Side-chain swaps in a minibinder against ribosome-binding factor A

Target, ribosome-binding factor A from the Bacteroidota/Chlorobiota group: METKRQKRIAKIIQQDLAEILQGEIRRAGVKNFLVSVTKTYVTPDLTLARVYVSIFPPEKADESVAALRQNAKLIKHAVAQRVRHQLRKMPDLEFYRDDTLDYIERIDEALGNKPPRKNESGEKNDEAS

Starting binder, 70 residues: EEEEWDEEFKRDMEEFIRKMAKLYKEMLEEGDEEAEEEFEQQLPIMFLLFASNPEYKEYFIRRFMELLSQ

Here is the predicted structure of the unmutated complex.
């Protein structure tokens, strides 16, 4: 069972990474590539944070996770600077692929399902685009 | 005169910048699609560094442009 301190540290790290990754990628106009932080767990000794990321499209996920792992020291330093007023000891970071979203898409495709009638009704983006 | 940068961090930053510049040149000069994919995979790390400290962003851009001019 996770302690309140483990959950707090995990939340700080998850929010910081999600805010930067989603915001910066979106501002750069990269629409065919998404990185989301889906889960973060901190070990009981508070020395390690396991960060799960979902990457779209799924065929680029393994390479992207490898890039995050190769740069884990740089990323740890960057996050530590941003959260230094909330967290005095920054744990090491390990990144893992979360493939839940691509699994869900595979199930929908295998069943041949179309969206329910209330899928994206009221498509206002129709006129904006 | 207070050089407070972590020397290991500065070295890792320089290596990252050199890798990004090399990939960018291979992408543009040789049309290397694998270099383009690798360059794009590194962009999230670059954005994290820029968000951390304006000094990191300024150093990165200056070095990156210098390396491209070589």
């Amino acid at each position: 069972m996770e302690t309140k301190r483990q959950k707090r540290i995990a939340k700080i790290i998850q929010q910081d990474l999600a805010e930067i990754l989603q915001g910066e990628i979106r501002r750069a106009g990269v629409k065919n590539f998404l990185v989301s932080v889906t889960k973060t767990y901190v070990t009981p000794d508070l020395t390690l944070a396991r960060v799960y990321v979902s990457i779209f499209p799924p065929e680029k996920a393994d390479e992207s996770v490898a890039a995050l792992r190769q740069n884990a020291k740089l990323i740890k330093h960057a996050v530590a600077q941003r959260v230094r007023h909330q967290l005095r000891k920054m744990p090491d970071l390990e990144f893992y692929r979360d493939d839940t979203l691509d699994y869900i898409e595979r199930i929908d495709e295998a069943l041949g399902n179309k969206p329910p009638r209330k899928n994206e009704s009221g498509e206002k983006n129709d006129e904006a685009s | 005169e207070e050089e407070e940068w972590d020397e290991e961090f500065k070295r890792d930053m320089e290596e990252f910048i050199r890798k990004m510049a090399k990939l960018y040149k291979e992408m543009l000069e040789e049309g290397d699609e694998e270099a383009e994919e690798e360059f794009e995979q590194q962009l999230p790390i670059m954005f994290l560094l820029f968000a951390s400290n304006p000094e990191y962003k300024e150093y990165f851009i200056r070095r990156f442009m210098e390396l491209l001019s070589q």

The site is a largely helical surface. Binder helix 2 lies over a hydrophobic patch that includes target L17, L21, F33, L68 and I75, with target K60 and E63 at the rim. Binder helix 1 runs along target K73, L74 and H77. All structures and outcomes here are computed, not measured.

1. Binder L48->I makes predicted binding stronger. This helix 2 residue keeps target L17, L21 and I75, gives up I20 and gains a backbone hydrogen bond to R82. Binder Q42 loses its hydrogen bond to target N71. The branched isoleucine may fit the patch better, and this design becomes the running best.

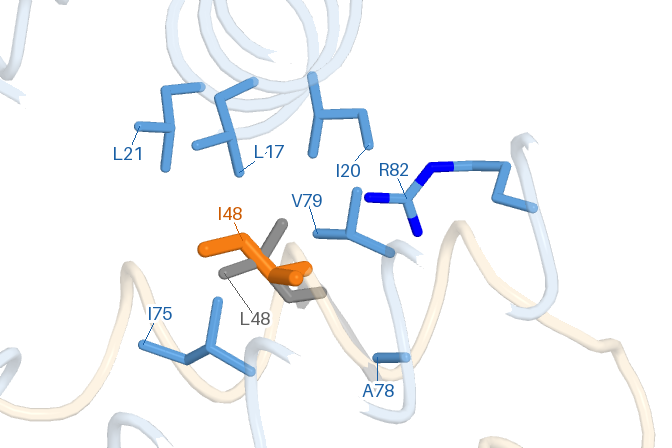
Binder L48->I, old side chain gray and new orange, with target L17, L21, I75 and R82 in blue. Throughout, dashed lines are the polar contacts of just the one model drawn; some don't hold up in repeat predictions, and the text doesn't count them.

2. With Q41->A in helix 2, the modelled interaction gets stronger. Glutamine touches target E63 and S64 and hydrogen-bonds to E63, while alanine only rests against E63. Binder Q42 regains its bond to target N71, suggesting that a small residue lets the helix settle more favorably. The swap is kept.

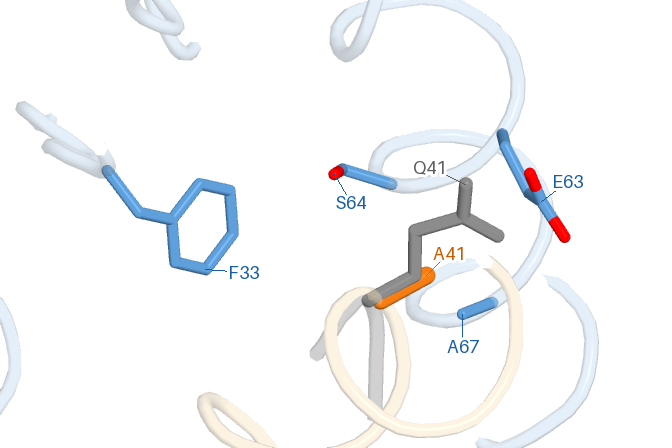
Binder Q41->A beside target E63 and S64.

3. E38->K, A41->Q and P44->I together rank far worse. K38 removes a like-charge approach to target E63, and Q41 restores the hydrogen bond to it. Position 44 trades target F33 for L21, V35 and L68. Isoleucine may be too bulky here, but its effect is not separated from the others, including the reversal of design 2. All are dropped.

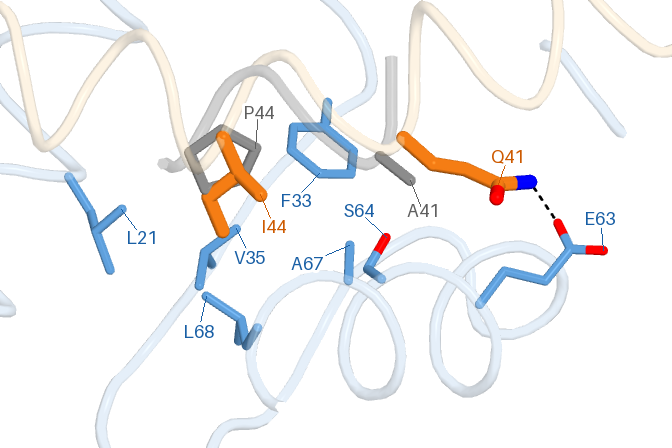
Binder P44->I and A41->Q with target L21, F33, V35, E63 and L68.

4. Predicted binding is improved by I45->V, F47->M and A51->G, all in helix 2. V45 retains target A67, L68 and N71 but not I75. M47 keeps target E24 and I25 and exchanges A28 and V30 for L21 and F33, while G51 only grazes the target. Binder A41, L43 and P44 gain contacts, although S52 loses target A78. Less bulk may seat the helix more closely. The swaps carry forward as a group.

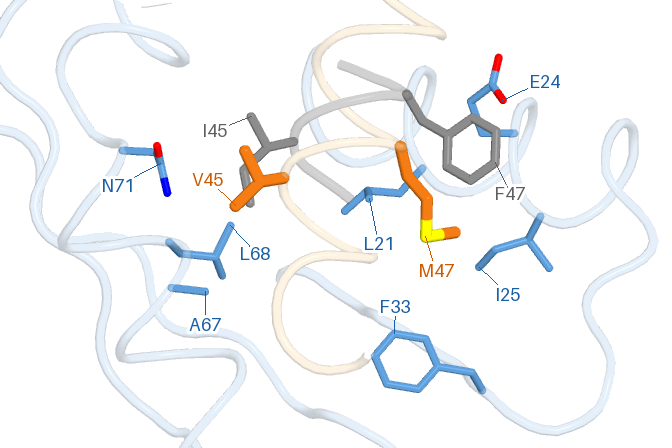
Binder F47->M and I45->V among target L21, I25, F33, A67, L68 and N71.

5. E8->A and K19->Y leave predicted binding essentially unchanged. Helix 1 loses the salt bridge from E8 to target K73 and the hydrogen bond from K19 to target Q70, and neither replacement finds a lasting partner. These polar links appear dispensable, perhaps because water competes for them. The running best stands.

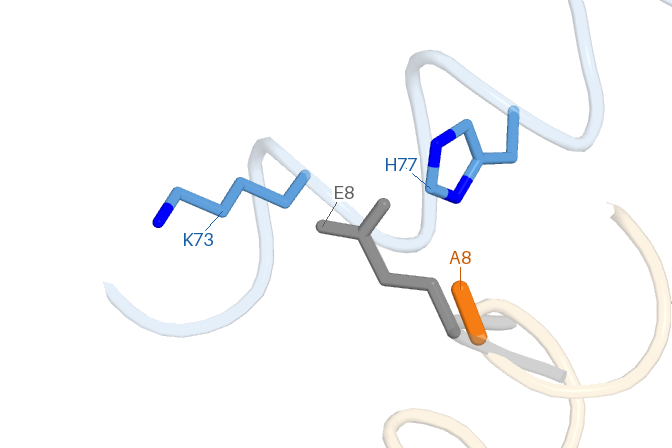
Binder E8->A near target K73 and H77.

6. F9->L in helix 1 is expected to give a weaker binder. Phenylalanine spans target L74 and H77, whereas leucine reaches only H77. The broad ring probably covers this surface better, and a renewed contact between binder S52 and target A78 does not compensate. F9 stays.

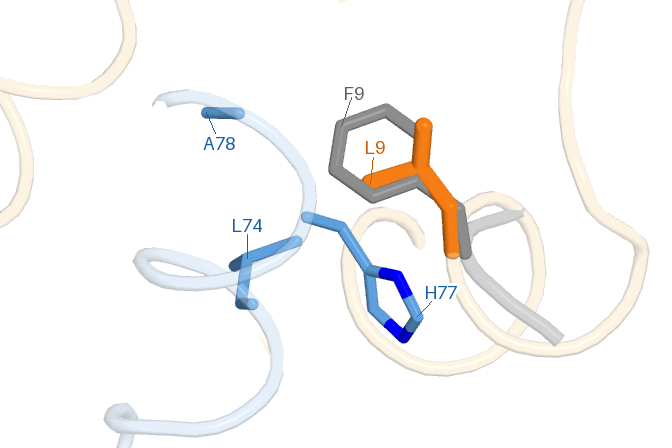
Binder F9->L against target L74, H77 and A78.

7. After Q42->F in helix 2, predicted binding is much weaker. In the running best, glutamine lightly contacts target A67, Q70 and N71. The variant cannot be placed reliably on the target, so its contacts offer no explanation, though a large ring may not suit this partly polar spot. The swap is discarded.

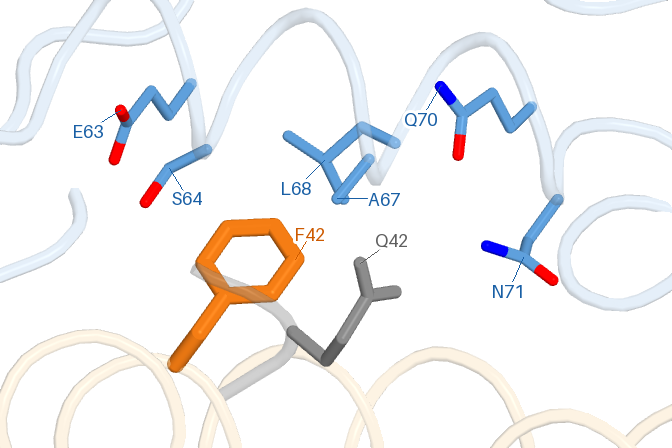
Binder Q42->F, laid onto the earlier design's pose, near target A67, Q70 and N71.

8. Y56->K in helix 3 sharply reduces predicted binding. Tyrosine rests against target A78, but lysine only brushes A78 and Q81. Binder P44 also loses target L68, although I48 and L49 gain contacts. A flexible, charged chain is probably a poor substitute for a ring over the nonpolar alanine, and Y56 is retained.

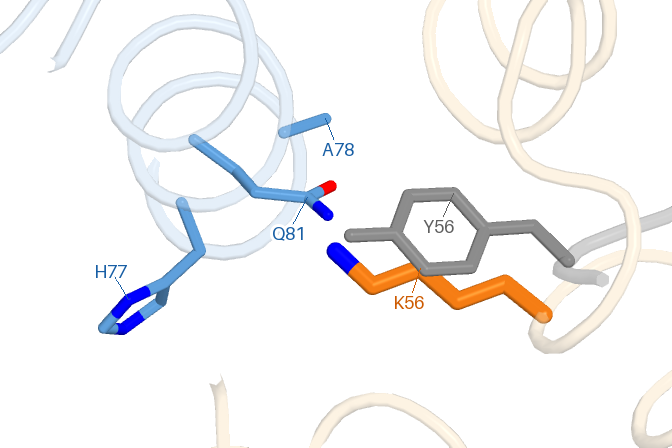
Binder Y56->K with target H77, A78 and Q81.

9. The modelled interaction gets much weaker with V45->L. Leucine keeps target N71 and reaches I75 but leaves A67 and L68, and binder F16 loses target N71. The earlier isoleucine reached all of these target residues from position 45, so shape is a likelier cause than size: valine and isoleucine branch next to the backbone, and leucine does not. V45 remains.

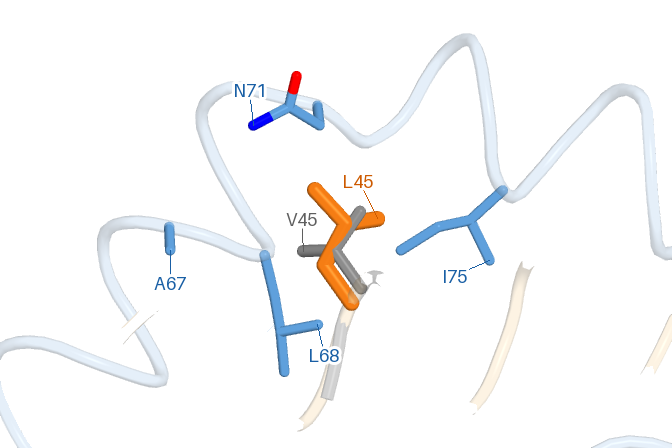
Binder V45->L among target A67, L68, N71 and I75.

10. Combining E8->Y, F9->D and E40->D gives a design that ranks far worse. Y8 loses the salt bridge to target K73, while D40 preserves the one to target K60. D9 hydrogen-bonds to target H77 but leaves L74. Design 6 makes the lost ring a plausible cause, though it is not isolated here. None is adopted.

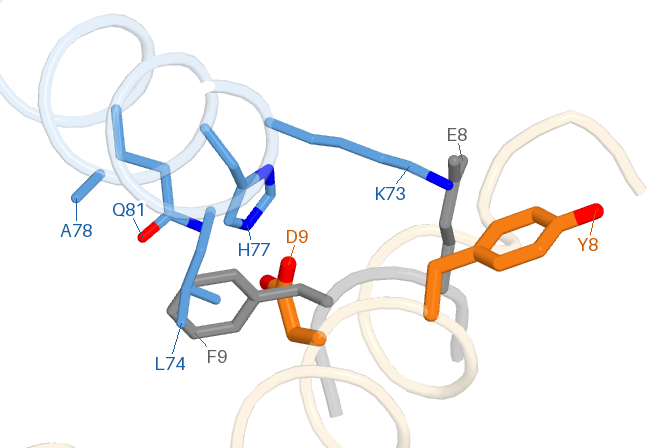
Binder F9->D and E8->Y along target K73, L74 and H77.

11. K19->S leaves predicted binding about the same. The short serine does not reproduce lysine's hydrogen bond to target Q70 or hold any other contact. Tested alone, this helix 1 link seems to contribute little, in agreement with design 5. The running best keeps K19.

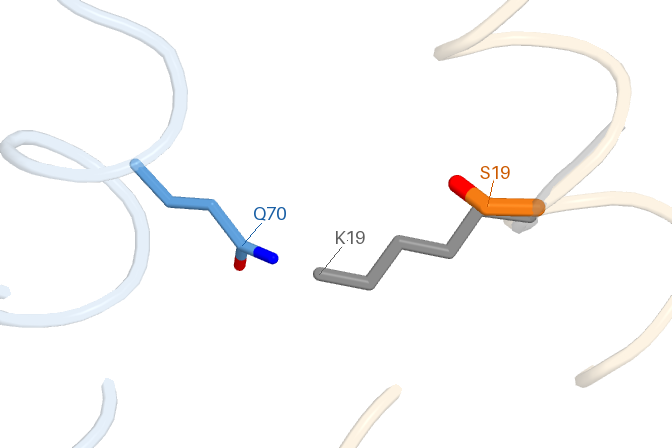
Binder K19->S opposite target Q70.

12. With D12->L and E37->K, predicted binding is stronger. In helix 1, L12 keeps target L74 and adds K73, whose long hydrocarbon stem suits a nonpolar neighbor. In helix 2, K37 holds no contact but removes a negative charge near target E63. Binder F9 extends to target A78, and binder E3 gains a hydrogen bond to target Q81 and a salt bridge to R84. Either swap could be responsible, and both enter the running best.

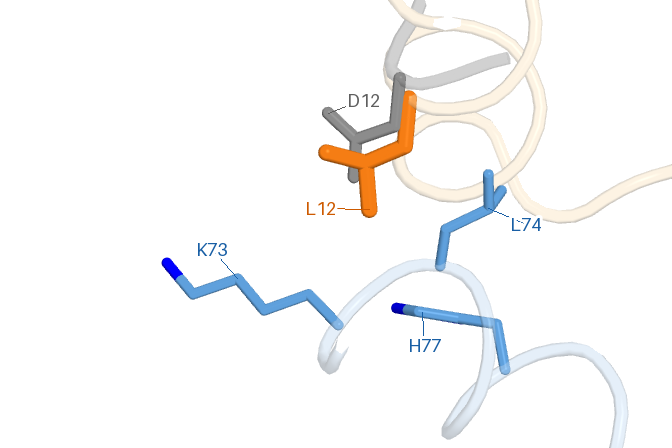
Binder D12->L beside target K73, L74 and H77.

13. S52->A and N53->K, at the end of helix 2 and in the following loop, make no clear difference to predicted binding. A52 keeps the backbone hydrogen bond to target R82 and also leans on that residue. K53 newly touches target Q81, while binder E3 loses its bond to Q81. These changes may offset each other, and neither swap is kept.

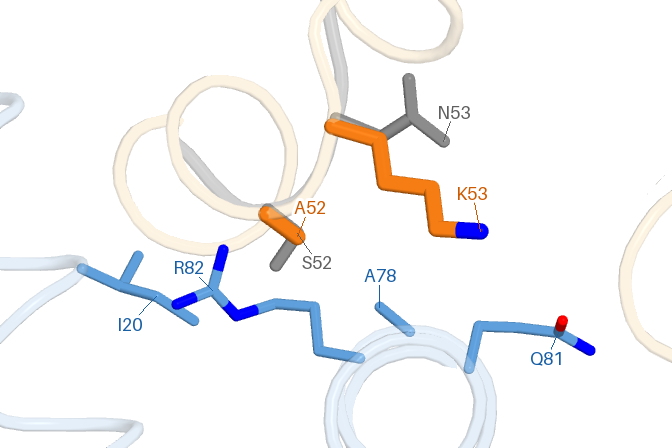
Binder S52->A and N53->K near target Q81 and R82.

14. F9->M, V45->S and Y56->F yield what is expected to be a much weaker binder. The original residues cover target L74, H77 and A78 (F9), A67, L68 and N71 (V45), and A78 (Y56). No trustworthy placement emerges for the variant, so new contacts cannot be read. Losing the ring at 9 or the nonpolar group at 45 could each matter. The running best is unaltered.

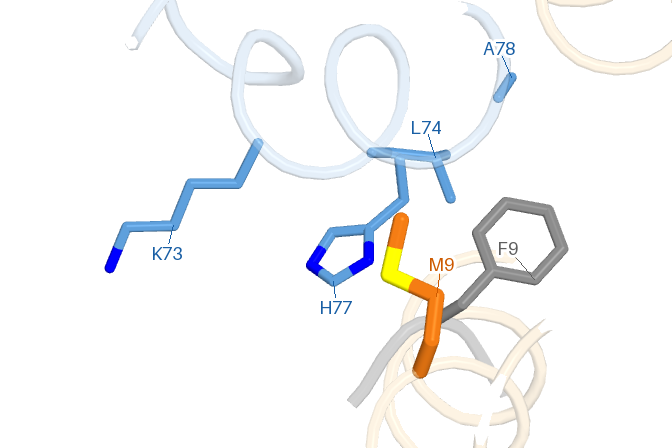
Binder F9->M, laid onto the earlier design's pose, with target L74, H77 and A78.

15. Predicted binding is unchanged overall by M13->F and Q42->N. F13 in helix 1 firms up a marginal contact with target L74, without evident benefit. N42 maintains the hydrogen bond to target N71, suggesting that either amide can serve here. Neither swap carries forward.

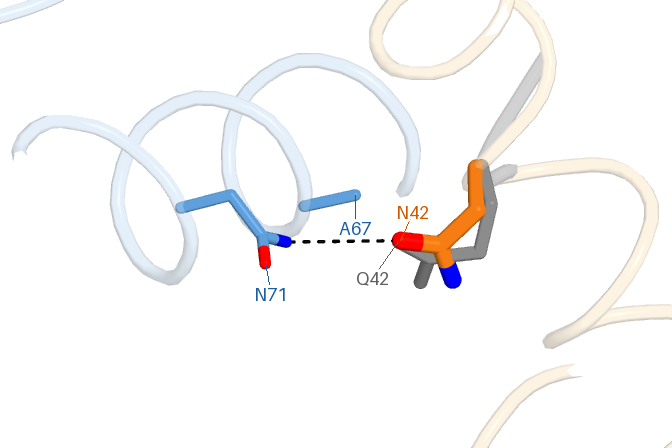
Binder Q42->N next to target A67 and N71.

16. S52->A alone ranks about level with the running best. The hydrogen bond to target R82 uses the backbone and survives without serine's hydroxyl. Binder E3 loses its links to target Q81 and R84, which suggests that they count for little. S52 stays.

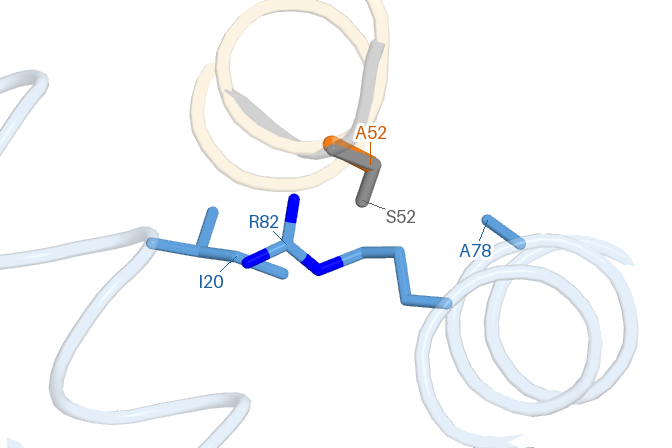
Binder S52->A with target I20, A78 and R82.

17. With K19->N, Y56->F and K57->R, the modelled interaction is about as strong as before. N19 loses target Q70, and R57 brings its positive charge close to target R27. F56 still covers target A78, so the ring appears to matter more than the hydroxyl, and this swap is an unlikely cause of the drop in design 14. None is retained.

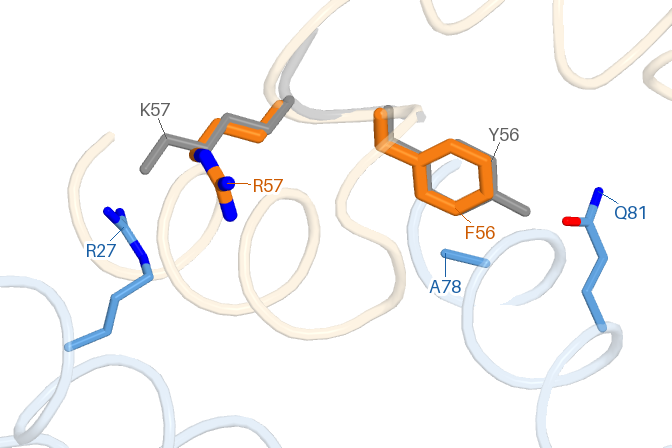
Binder Y56->F and K57->R near target R27, A78 and Q81.

Design 12 is the overall best, carrying D12->L, E37->K, Q41->A, I45->V, F47->M, L48->I and A51->G. It ranks far better than the start, and its interface is predicted with confidence.

Final binder: EEEEWDEEFKRLMEEFIRKMAKLYKEMLEEGDEEAEKEFEAQLPVMMILFGSNPEYKEYFIRRFMELLSQ

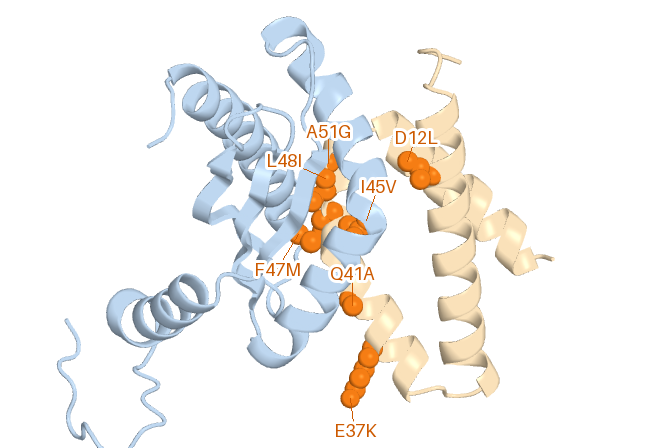
The whole final complex, target pale blue and binder pale orange, with side chains that differ from the start as orange spheres.

Against this target, the predictions favor a compact, nonpolar face on binder helix 2. Isoleucine at 48 meets target L17, L21 and I75, valine at 45 meets A67, L68 and N71, and alanine at 41 sits by E63 and S64. Proline at 44 lies over target F33 and V35, while methionine at 47 and glycine at 51 are supported only together with V45. On the flank, the predictions favor aromatic rings at binder 9, over target L74 and H77, and at 56, over A78. Binder 42 suits an amide facing target N71. Leucine at 12 and lysine at 37, which avoids an acid near target E63, are favored as a pair.

The clearest swaps to avoid are leucine at binder 9 or 45, phenylalanine at 42 and lysine at 56. Polar links from binder 3, 8 and 19 appear to matter much less to predicted binding than the shape of the nonpolar contacts.